Student: The target is a formiminotransferase-containing protein from an Elusimicrobiota bacterium: MGLVECVPNFSEGQNDEVISQITNAMGSVKGIKILDIEKDPNHNRCVISFVGSEDVVVEAAFKGIKKSI

The starting antibody Fv, with its heavy chain (HC) and light chain (LC) each numbered sequentially, is: VH: EVQLEESGPELVKPGASVKISCKASGYTITKYTMNWLRQKPGQGLEWIGWVFSGLENYNEKFKDKATLTADTSSSIVYMHLSSLTSDDNAVYFCTRDNDDGAIEYWGEGTLLTVSS VL: DILMTQTPLSLPVSLGDQASISCRSSQSLETIFGNSMLEWYLQKPGQSPTLLIYKASNRASGVPDRFSGSGSGTDFTLKISRVEAEDLGVYYCFQDYYKAETFGAGTKLEVK

Predicted starting complex, target first:
């Protein structure tokens, strides 16, 4: 069991509620810790860094992507 | 071969704090998730939080009650409980997950009694 | 928070009977890999819990084959084909898919 960091980019950098919904969906998976959220409002982008075991980070990434659609 | 040895029973007064320890042997503690859970008398189990490789996470219910730390050099995990009341009377278990995330190893439990 | 509902809460049996315990979660426990993150634990009187079943249907090491788990998604069952005295105690289902991992309330297996 190893620790993996995942650093996805999302096309939302201005609406804090939407960013919060994405991070909450990702953080709802057991074994995930959200490390950082970096906003770039000028490019309407955010970067959400999180960590967990290999399978857990894949699961969380999927939930984040699903929420962002 | 994997063993989790919890510290002994604690009797404390309301408002006090306590630090419960769990000595792990037979494995490297940074490689597996360790948990703390509690069981009040005659009741079920509640998950408190986990530690894994320098990270920790908490059940929201216990976020202001419990603080989890680990000393990797001594292979000891600690749980600090603050502002104790009789609602905190319980047996507290330290545990270790297996490779599939299930709780395979359980300590014997630490009885905490809060009374005046 | 995820609600884990066990039925029955008390299950009186005669030794040698088959026993069946149900667990329902308020949301699906299925991962994108197709596993349901549901476990069963037995707590014998005066002891720490022990793992019986993980990922809904896999027996943990050393668990007799009279124990079997089934179900997926939200509905799960633990069966004991022939209850022995050492099987008496409280059975808990546990979800470890969602943060704030959650136990069911328990099912006490006891002699009639």
């Amino acid at each position: 069991m190893g620790l993996v960091e995942c650093v996805p980019n999302f096309s939302e950098g201005q609406n804090d509620e939407v960013i919060s919904q994405i991070t909450n969906a990702m953080g709802s998976v057991k074994g995930i810790k959200i490390l950082d959220i970096e906003k770039d409002p000028n490019h309407n982008r955010c970067v959400i860094s999180f960590v967990g075991s290999e399978d857990v980070v894949v699961e969380a990434a999927f939930k984040g992507i699903k929420k962002s659609i | 071969e994997v063993q989790l040895e919890e510290s002994g029973p604690e009797l404390v007064k309301p408002g006090a704090s306590v630090k419960i320890s769990c000595k792990a042997s037979g494995y490297t503690i940074t490689k597996y998730t360790m948990n703390w859970l509690r069981q009040k008398p005659g009741q079920g189990l509640e998950w408190i939080g986990w530690v894994f490789s320098g990270l920790e996470n908490y059940n929201e219910k216990f976020k202001d009650k419990a603080t989890l730390t680990a000393d990797t050099s001594s292979s000891i995990v600690y749980m600090h409980l603050s502002s104790l009341t009789s609602d905190d009377n319980a047996v507290y278990f330290c545990t270790r997950d297996n490779d599939d995330g299930a709780i395979e190893y359980w300590g014997e439990g630490t009885l905490l009694t809060v009374s005046s | 928070d995820i609600l884990m509902t066990q039925t029955p809460l008390s299950l009186p049996v005669s030794l040698g009977d088959q026993a069946s315990i149900s667990c329902r979660s308020s949301q699906s426990l299925e991962t994108i890999f197709g596993n349901s993150m549901l476990e069963w634990y037995l707590q014998k009187p005066g002891q720490s819990p022990t793992l019986l079943i993980y990922k809904a249907s896999n027996r943990a090491s050393g668990v007799p084959d009279r124990f079997s788990g089934s179900g997926s998604g939200t509905d799960f069952t633990l069966k004991i084909s022939r209850v022995e005295a050492e099987d008496l105690g409280v059975y808990y289902c546990f979800q470890d898919y969602y943060k704030a991992e959650t136990f069911g309330a328990g099912t006490k297996l006891e002699v009639k």

Tutor: All the structures and binding outcomes here are computer predictions, not measurements.

Student: Is HC K31A + LC Y97R harmful or helpful to the complex?

Tutor: Very harmful, the prediction says. HC K31 only grazes target M1, whereas LC Y97, in CDR-L3, makes a backbone hydrogen bond with target K30 and both packs against and hydrogen-bonds to target E59. The variant has no reliable pose. Losing the tyrosine is a plausible cause, but the two mutations cannot be separated.

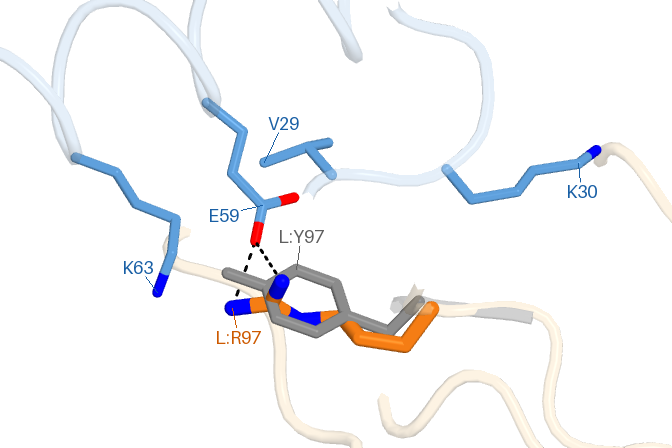
LC Y97R near target K30, E59 and K63, with the old side chain gray, the new one orange and the target's residues blue. Only one of the repeated predictions is pictured each time, with dashes for its possible hydrogen bonds; the discussion ignores those that don't recur across predictions.

Student: What verdict would you give HC N57R?

Tutor: Unfavourable; predicted binding falls sharply. This CDR-H2 asparagine hydrogen-bonds to the backbone of target I32, and with arginine the antibody cannot be placed confidently. A long, positive side chain may fit poorly so near target K30 and K33.

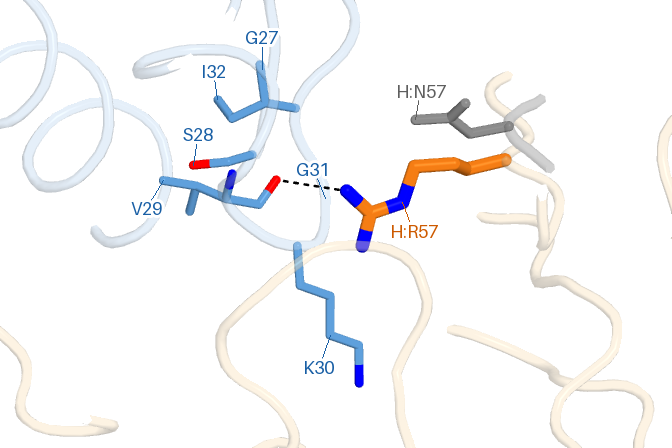
HC N57R beside target G27 to I32.

Student: Where does LC F33E + LC K99S land relative to the best design so far?

Tutor: On par with the start, as modelled, so we don't keep it. LC F33, in CDR-L1, packs against target D55 and V58, while glutamate makes no lasting contact. Serine at LC 99 loses the packing on target S28 but keeps the backbone hydrogen bond. A new salt bridge from LC D96 to target K30 may offset the losses.

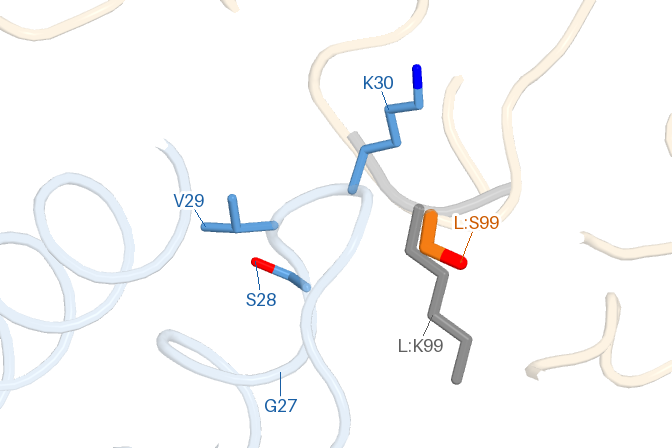
LC K99S with target G27, S28, V29 and K30.

Student: Does HC N98S harm or help?

Tutor: Neither; it is predicted to be roughly neutral and is not kept. This CDR-H3 asparagine just brushes target M1 and serine makes no consistent contact, so little seems to be at stake.

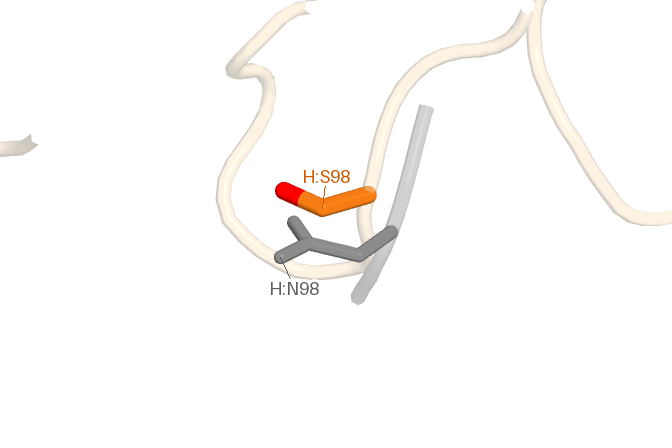
HC N98S, with no target residue close enough to be drawn.

Student: What is your verdict on HC N57S?

Tutor: Neutral; computed binding is flat, and we stay with the start. The hydrogen bond to target I32 goes, as does HC L55's packing on target V51, while LC Y97 gains contact with target K63. That bond looks dispensable, which suggests arginine's trouble here is its bulk or charge.

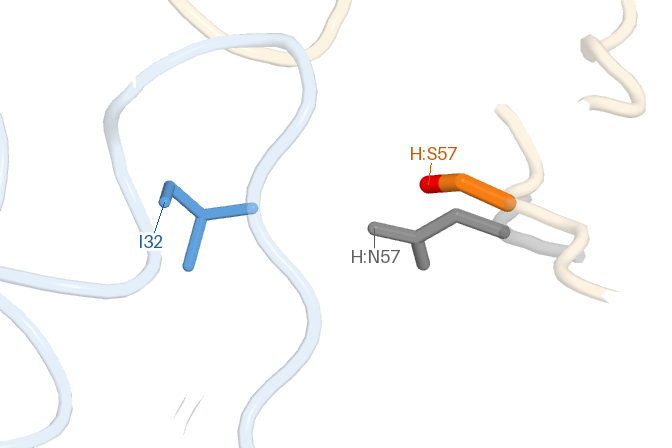
HC N57S next to target I32.

Student: Where does LC Y97L + LC K99Q land?

Tutor: Above the start in predicted binding, making it the best design so far. Leucine gives up the hydrogen bond to target E59 but retains the packing and the backbone bond with target K30. Glutamine keeps the bond with target S28 and adds hydrogen bonds to the backbone of target G27, V29 and I32. Its amide can both donate and accept, which suits an exposed backbone. LC D96 also gains a salt bridge to target K30, and LC Y98 a hydrogen bond to target K63. Neither mutation can take sole credit.

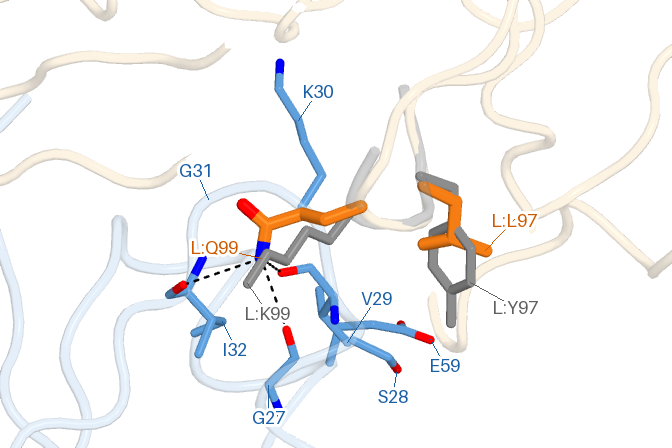
LC K99Q and LC Y97L with target G27 to I32 and E59.

Student: Is LC F33Y + LC Q99R harmful or helpful?

Tutor: Predicted to be very harmful, so we drop it. LC F33 rests on target D55 and V58, and LC Q99 bonds to the backbone around target K30; the variant yields no trustworthy pose. Arginine may be too large for glutamine's place, though the added hydroxyl could also be responsible.

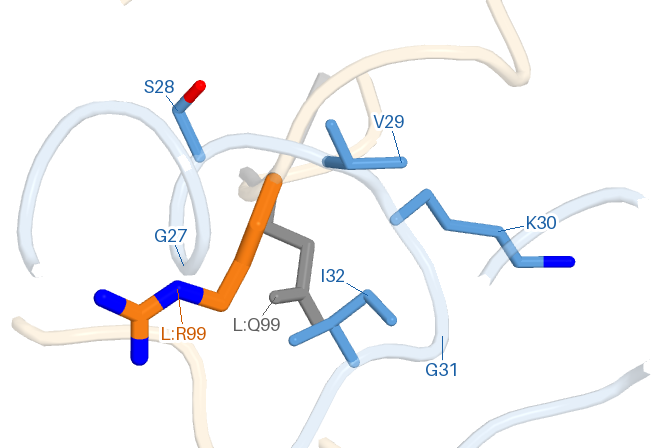
LC Q99R beside target G27 to I32.

Student: What verdict does LC E101P get?

Tutor: Favourable; predicted binding goes up, and we carry it forward. Proline in this CDR-L3 position packs on target K30 as glutamate does, and framework residue HC W47 joins in. However, HC G101 loses its bond to that lysine, and LC Q99 loses contacts with target G27 and V29. The contacts don't clearly explain the gain.

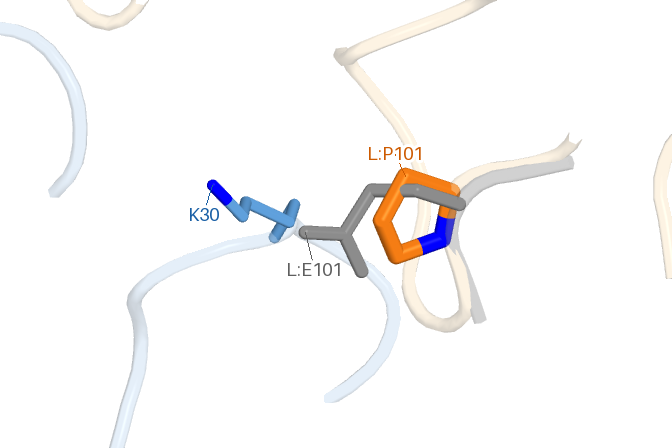
LC E101P next to target K30.

Student: Where does HC F52L + LC L97A stand against the best design so far?

Tutor: Level with it in the predictions, and not adopted. Leucine at HC 52, in CDR-H2, packs on target L3 just as phenylalanine does. Alanine at LC 97 no longer reaches target E59 but keeps the backbone bond with target K30. Even the loss of HC D97's salt bridge to that lysine is tolerated here.

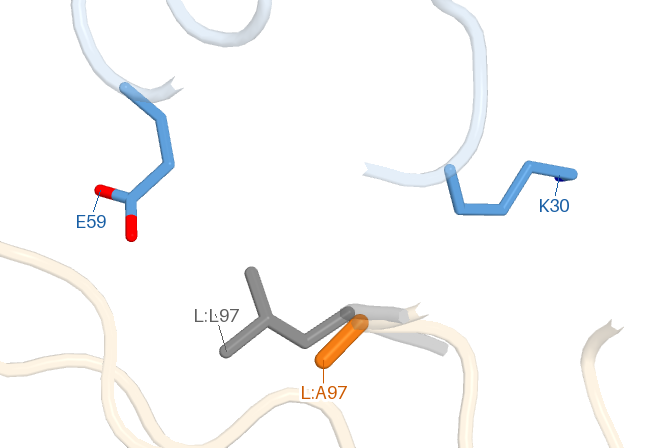
LC L97A with target K30 and E59.

Student: Does HC E56W + LC D96Q hurt or help?

Tutor: It hurts modelled binding and is set aside. HC E56 has a salt bridge and a backbone hydrogen bond with target K33, which tryptophan hardly contacts. At LC 96, the salt bridge to target K30 becomes a hydrogen bond, and LC Y98 loses its bond to target K63. Removing acidic partners from both K30 and K33 probably contributes.

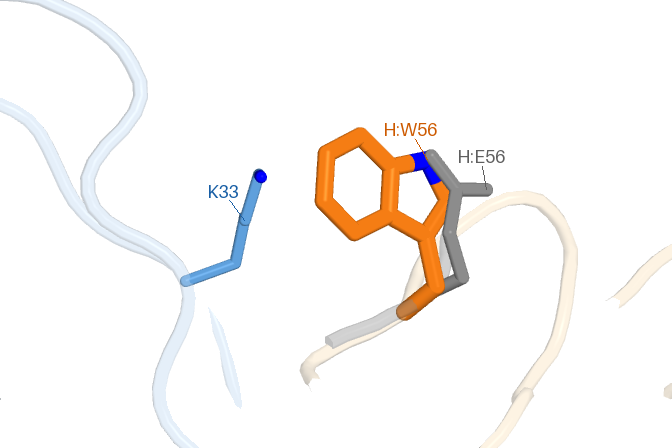
HC E56W next to target K33.

Student: How would you judge HC L55F + LC I32V?

Tutor: Favourably; expected binding rises, and this becomes the best design so far. Phenylalanine in CDR-H2 keeps leucine's contacts with target L3 and V51 and also reaches target L35. Valine in CDR-L1 loses target V58 but still holds target E59 and F62. HC W50 and HC F52 gain packing on target I32 and S53, respectively. Fuller coverage of the hydrophobic strand residues is a likely reason, though the mutations come together.

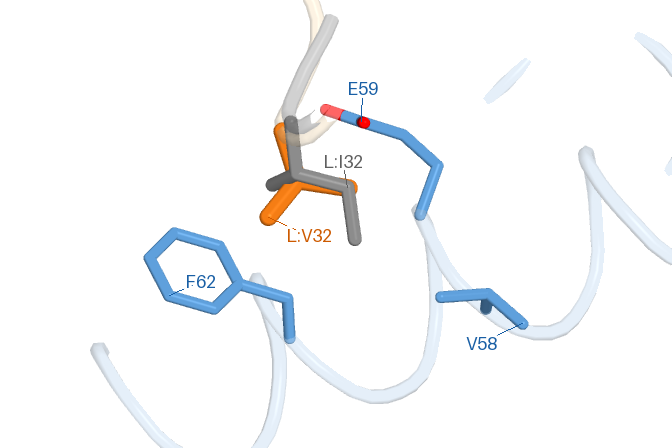
LC I32V with target V58, E59 and F62.

Student: Where does HC F52K + LC L97R land?

Tutor: Far below the best design so far, by prediction. Lysine still touches target L3 and bonds to the backbone of target M1, but loses the ring's packing on target G2 and S53. Arginine gains a salt bridge to target E59, yet sits close to the positive target K63. HC W47 and HC W50 also lose packing. Repulsion and a charge against hydrophobic surface may outweigh the new bonds.

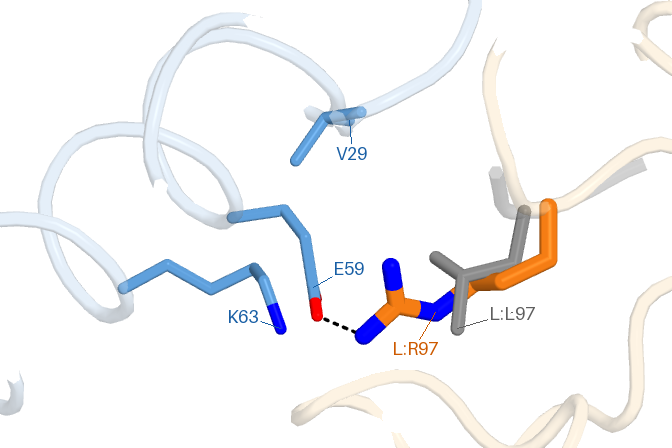
LC L97R with target V29, E59 and K63.

Student: Is HC W50Q + HC D97H harmful or helpful?

Tutor: Strongly harmful in the modelled complex, so it is dropped. HC W50, in CDR-H2, lies across target G31, I32 and K33, while glutamine only hydrogen-bonds to target K30. Histidine in CDR-H3 replaces a salt bridge to that lysine with a hydrogen bond, and HC E56 loses its bridge to target K33. Since an earlier variant tolerates losing the HC D97 bridge, I suspect the missing tryptophan, without proof.

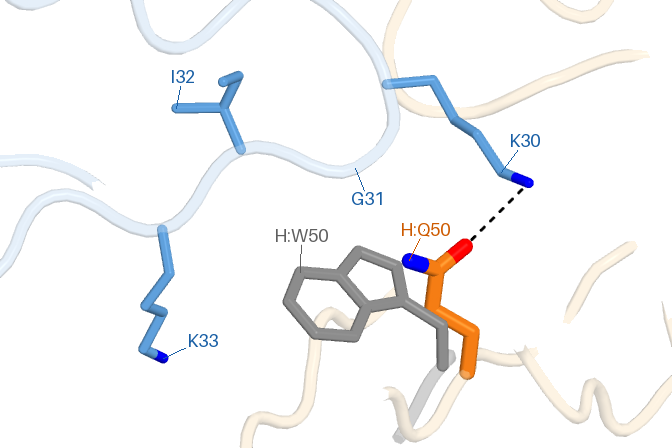
HC W50Q with target K30, G31, I32 and K33.

Student: What is the verdict on LC D96A + LC Q99S?

Tutor: Neutral; predicted binding holds steady, and we keep neither. Alanine gives up the salt bridge to target K30, and HC W47 loses contact with that lysine. In the current design LC Q99's only steady contact is its backbone bond with target S28, which serine preserves. Neither original side chain seems essential here.

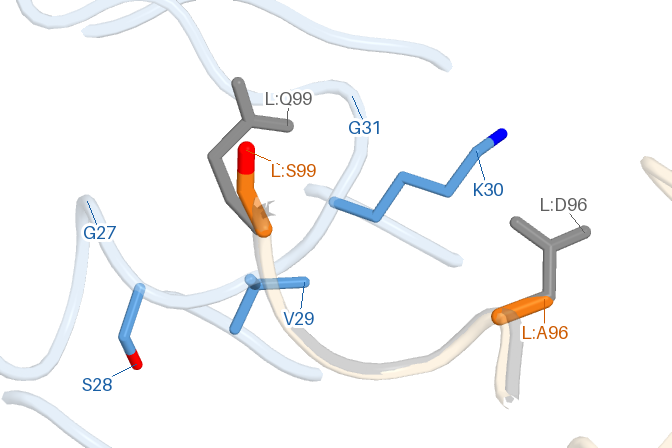
LC Q99S and LC D96A with target G27 to G31.

Student: Where does HC F55V + LC L97V fall relative to the best design so far?

Tutor: Far below it in the predictions, with no dependable pose. HC F55 covers target L3, L35 and V51, and LC L97 packs on target E59. Valine is shorter and branches next to the backbone, so it might underfill the first site or fit awkwardly at the second.

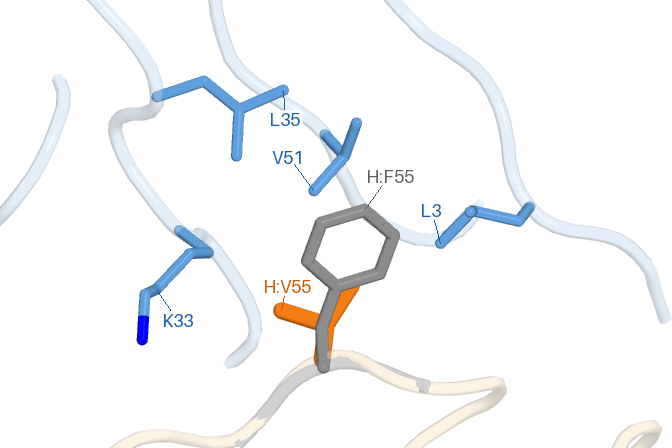
HC F55V, laid onto the earlier design's pose, with target L3, K33, L35 and V51.

Student: Does LC F33M + LC L97S harm or help?

Tutor: It does great harm to computed binding and is not kept. Methionine loses the ring's packing on target D55 and V58 and merely skims target E59. Serine keeps the backbone bond with target K30 but stops packing on target E59. Earlier variants tolerate each loss separately, so losing both may be too much, but the contacts don't settle it.

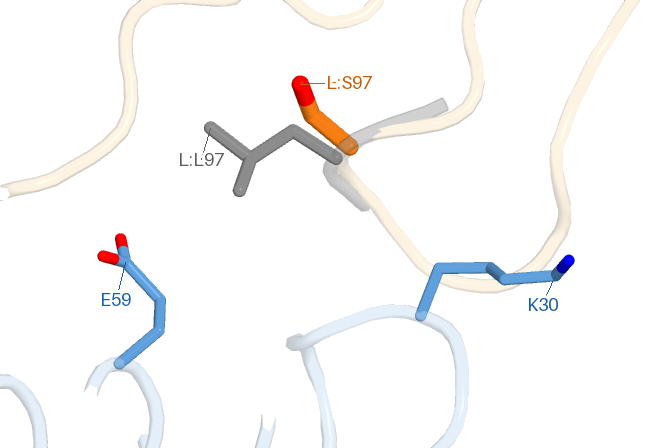
LC L97S with target K30 and E59.

Student: What verdict would you give LC D96S + LC P101N?

Tutor: Favourable; predicted binding goes up, and we keep both. Serine surrenders the salt bridge to target K30, but asparagine adds a hydrogen bond to it while retaining proline's packing. HC N35 now hydrogen-bonds to that lysine too, HC W50 packs against it, and HC K31 makes a backbone bond with target M1. The lysine may be better enclosed, though neither mutation is tested alone.

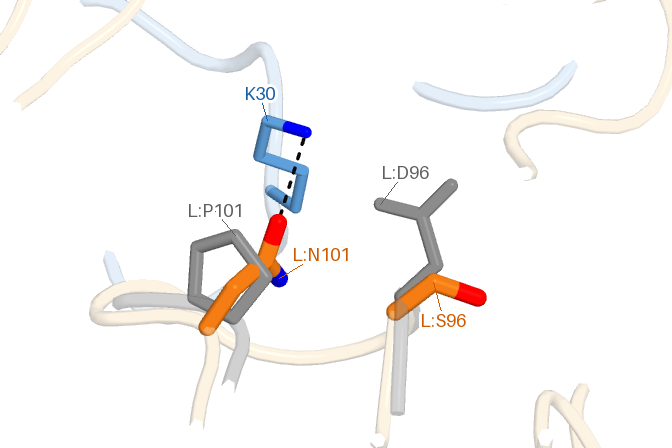
LC P101N and LC D96S around target K30.

Student: Which design is best overall?

Tutor: That one, which has a confidently modelled interface and is predicted to bind far better than the start. It carries HC L55F and LC I32V + D96S + Y97L + K99Q + E101N: VH: EVQLEESGPELVKPGASVKISCKASGYTITKYTMNWLRQKPGQGLEWIGWVFSGFENYNEKFKDKATLTADTSSSIVYMHLSSLTSDDNAVYFCTRDNDDGAIEYWGEGTLLTVSS VL: DILMTQTPLSLPVSLGDQASISCRSSQSLETVFGNSMLEWYLQKPGQSPTLLIYKASNRASGVPDRFSGSGSGTDFTLKISRVEAEDLGVYYCFQSLYQANTFGAGTKLEVK

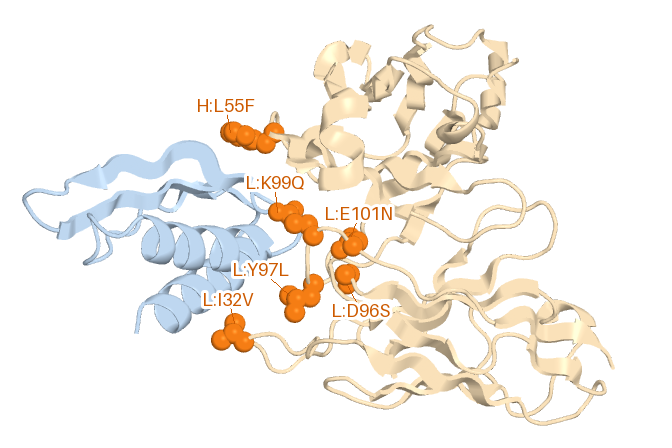
The whole final complex, with the target pale blue, the binder pale orange and the side chains that differ from the start as orange spheres.

Student: So what does this target want from a binder?

Tutor: The predictions favour surrounding target K30 with aromatic packing from HC W47 and W50, neutral hydrogen bonds from HC N35 and LC N101, and an acid at HC 97. Target K33 suits the acidic HC E56. The patch of target L3, L35 and V51 suits large hydrophobic residues at HC 52 and 55. The target backbone from G27 to I32 pairs with CDR-L3, where glutamine at LC 99 fits well, although serine is tolerated. The helix bearing target V58, E59 and F62 suits nonpolar packing from LC V32, F33 and L97, with LC Y98 bonding to target K63.

The predictions argue against arginine at HC 57. With less certainty, because these mutations come in pairs, they also disfavour arginine at LC 97 or 99, lysine at HC 52, replacing HC E56, shrinking HC W50 or F55, and giving up the packing at LC 33 and 97 together.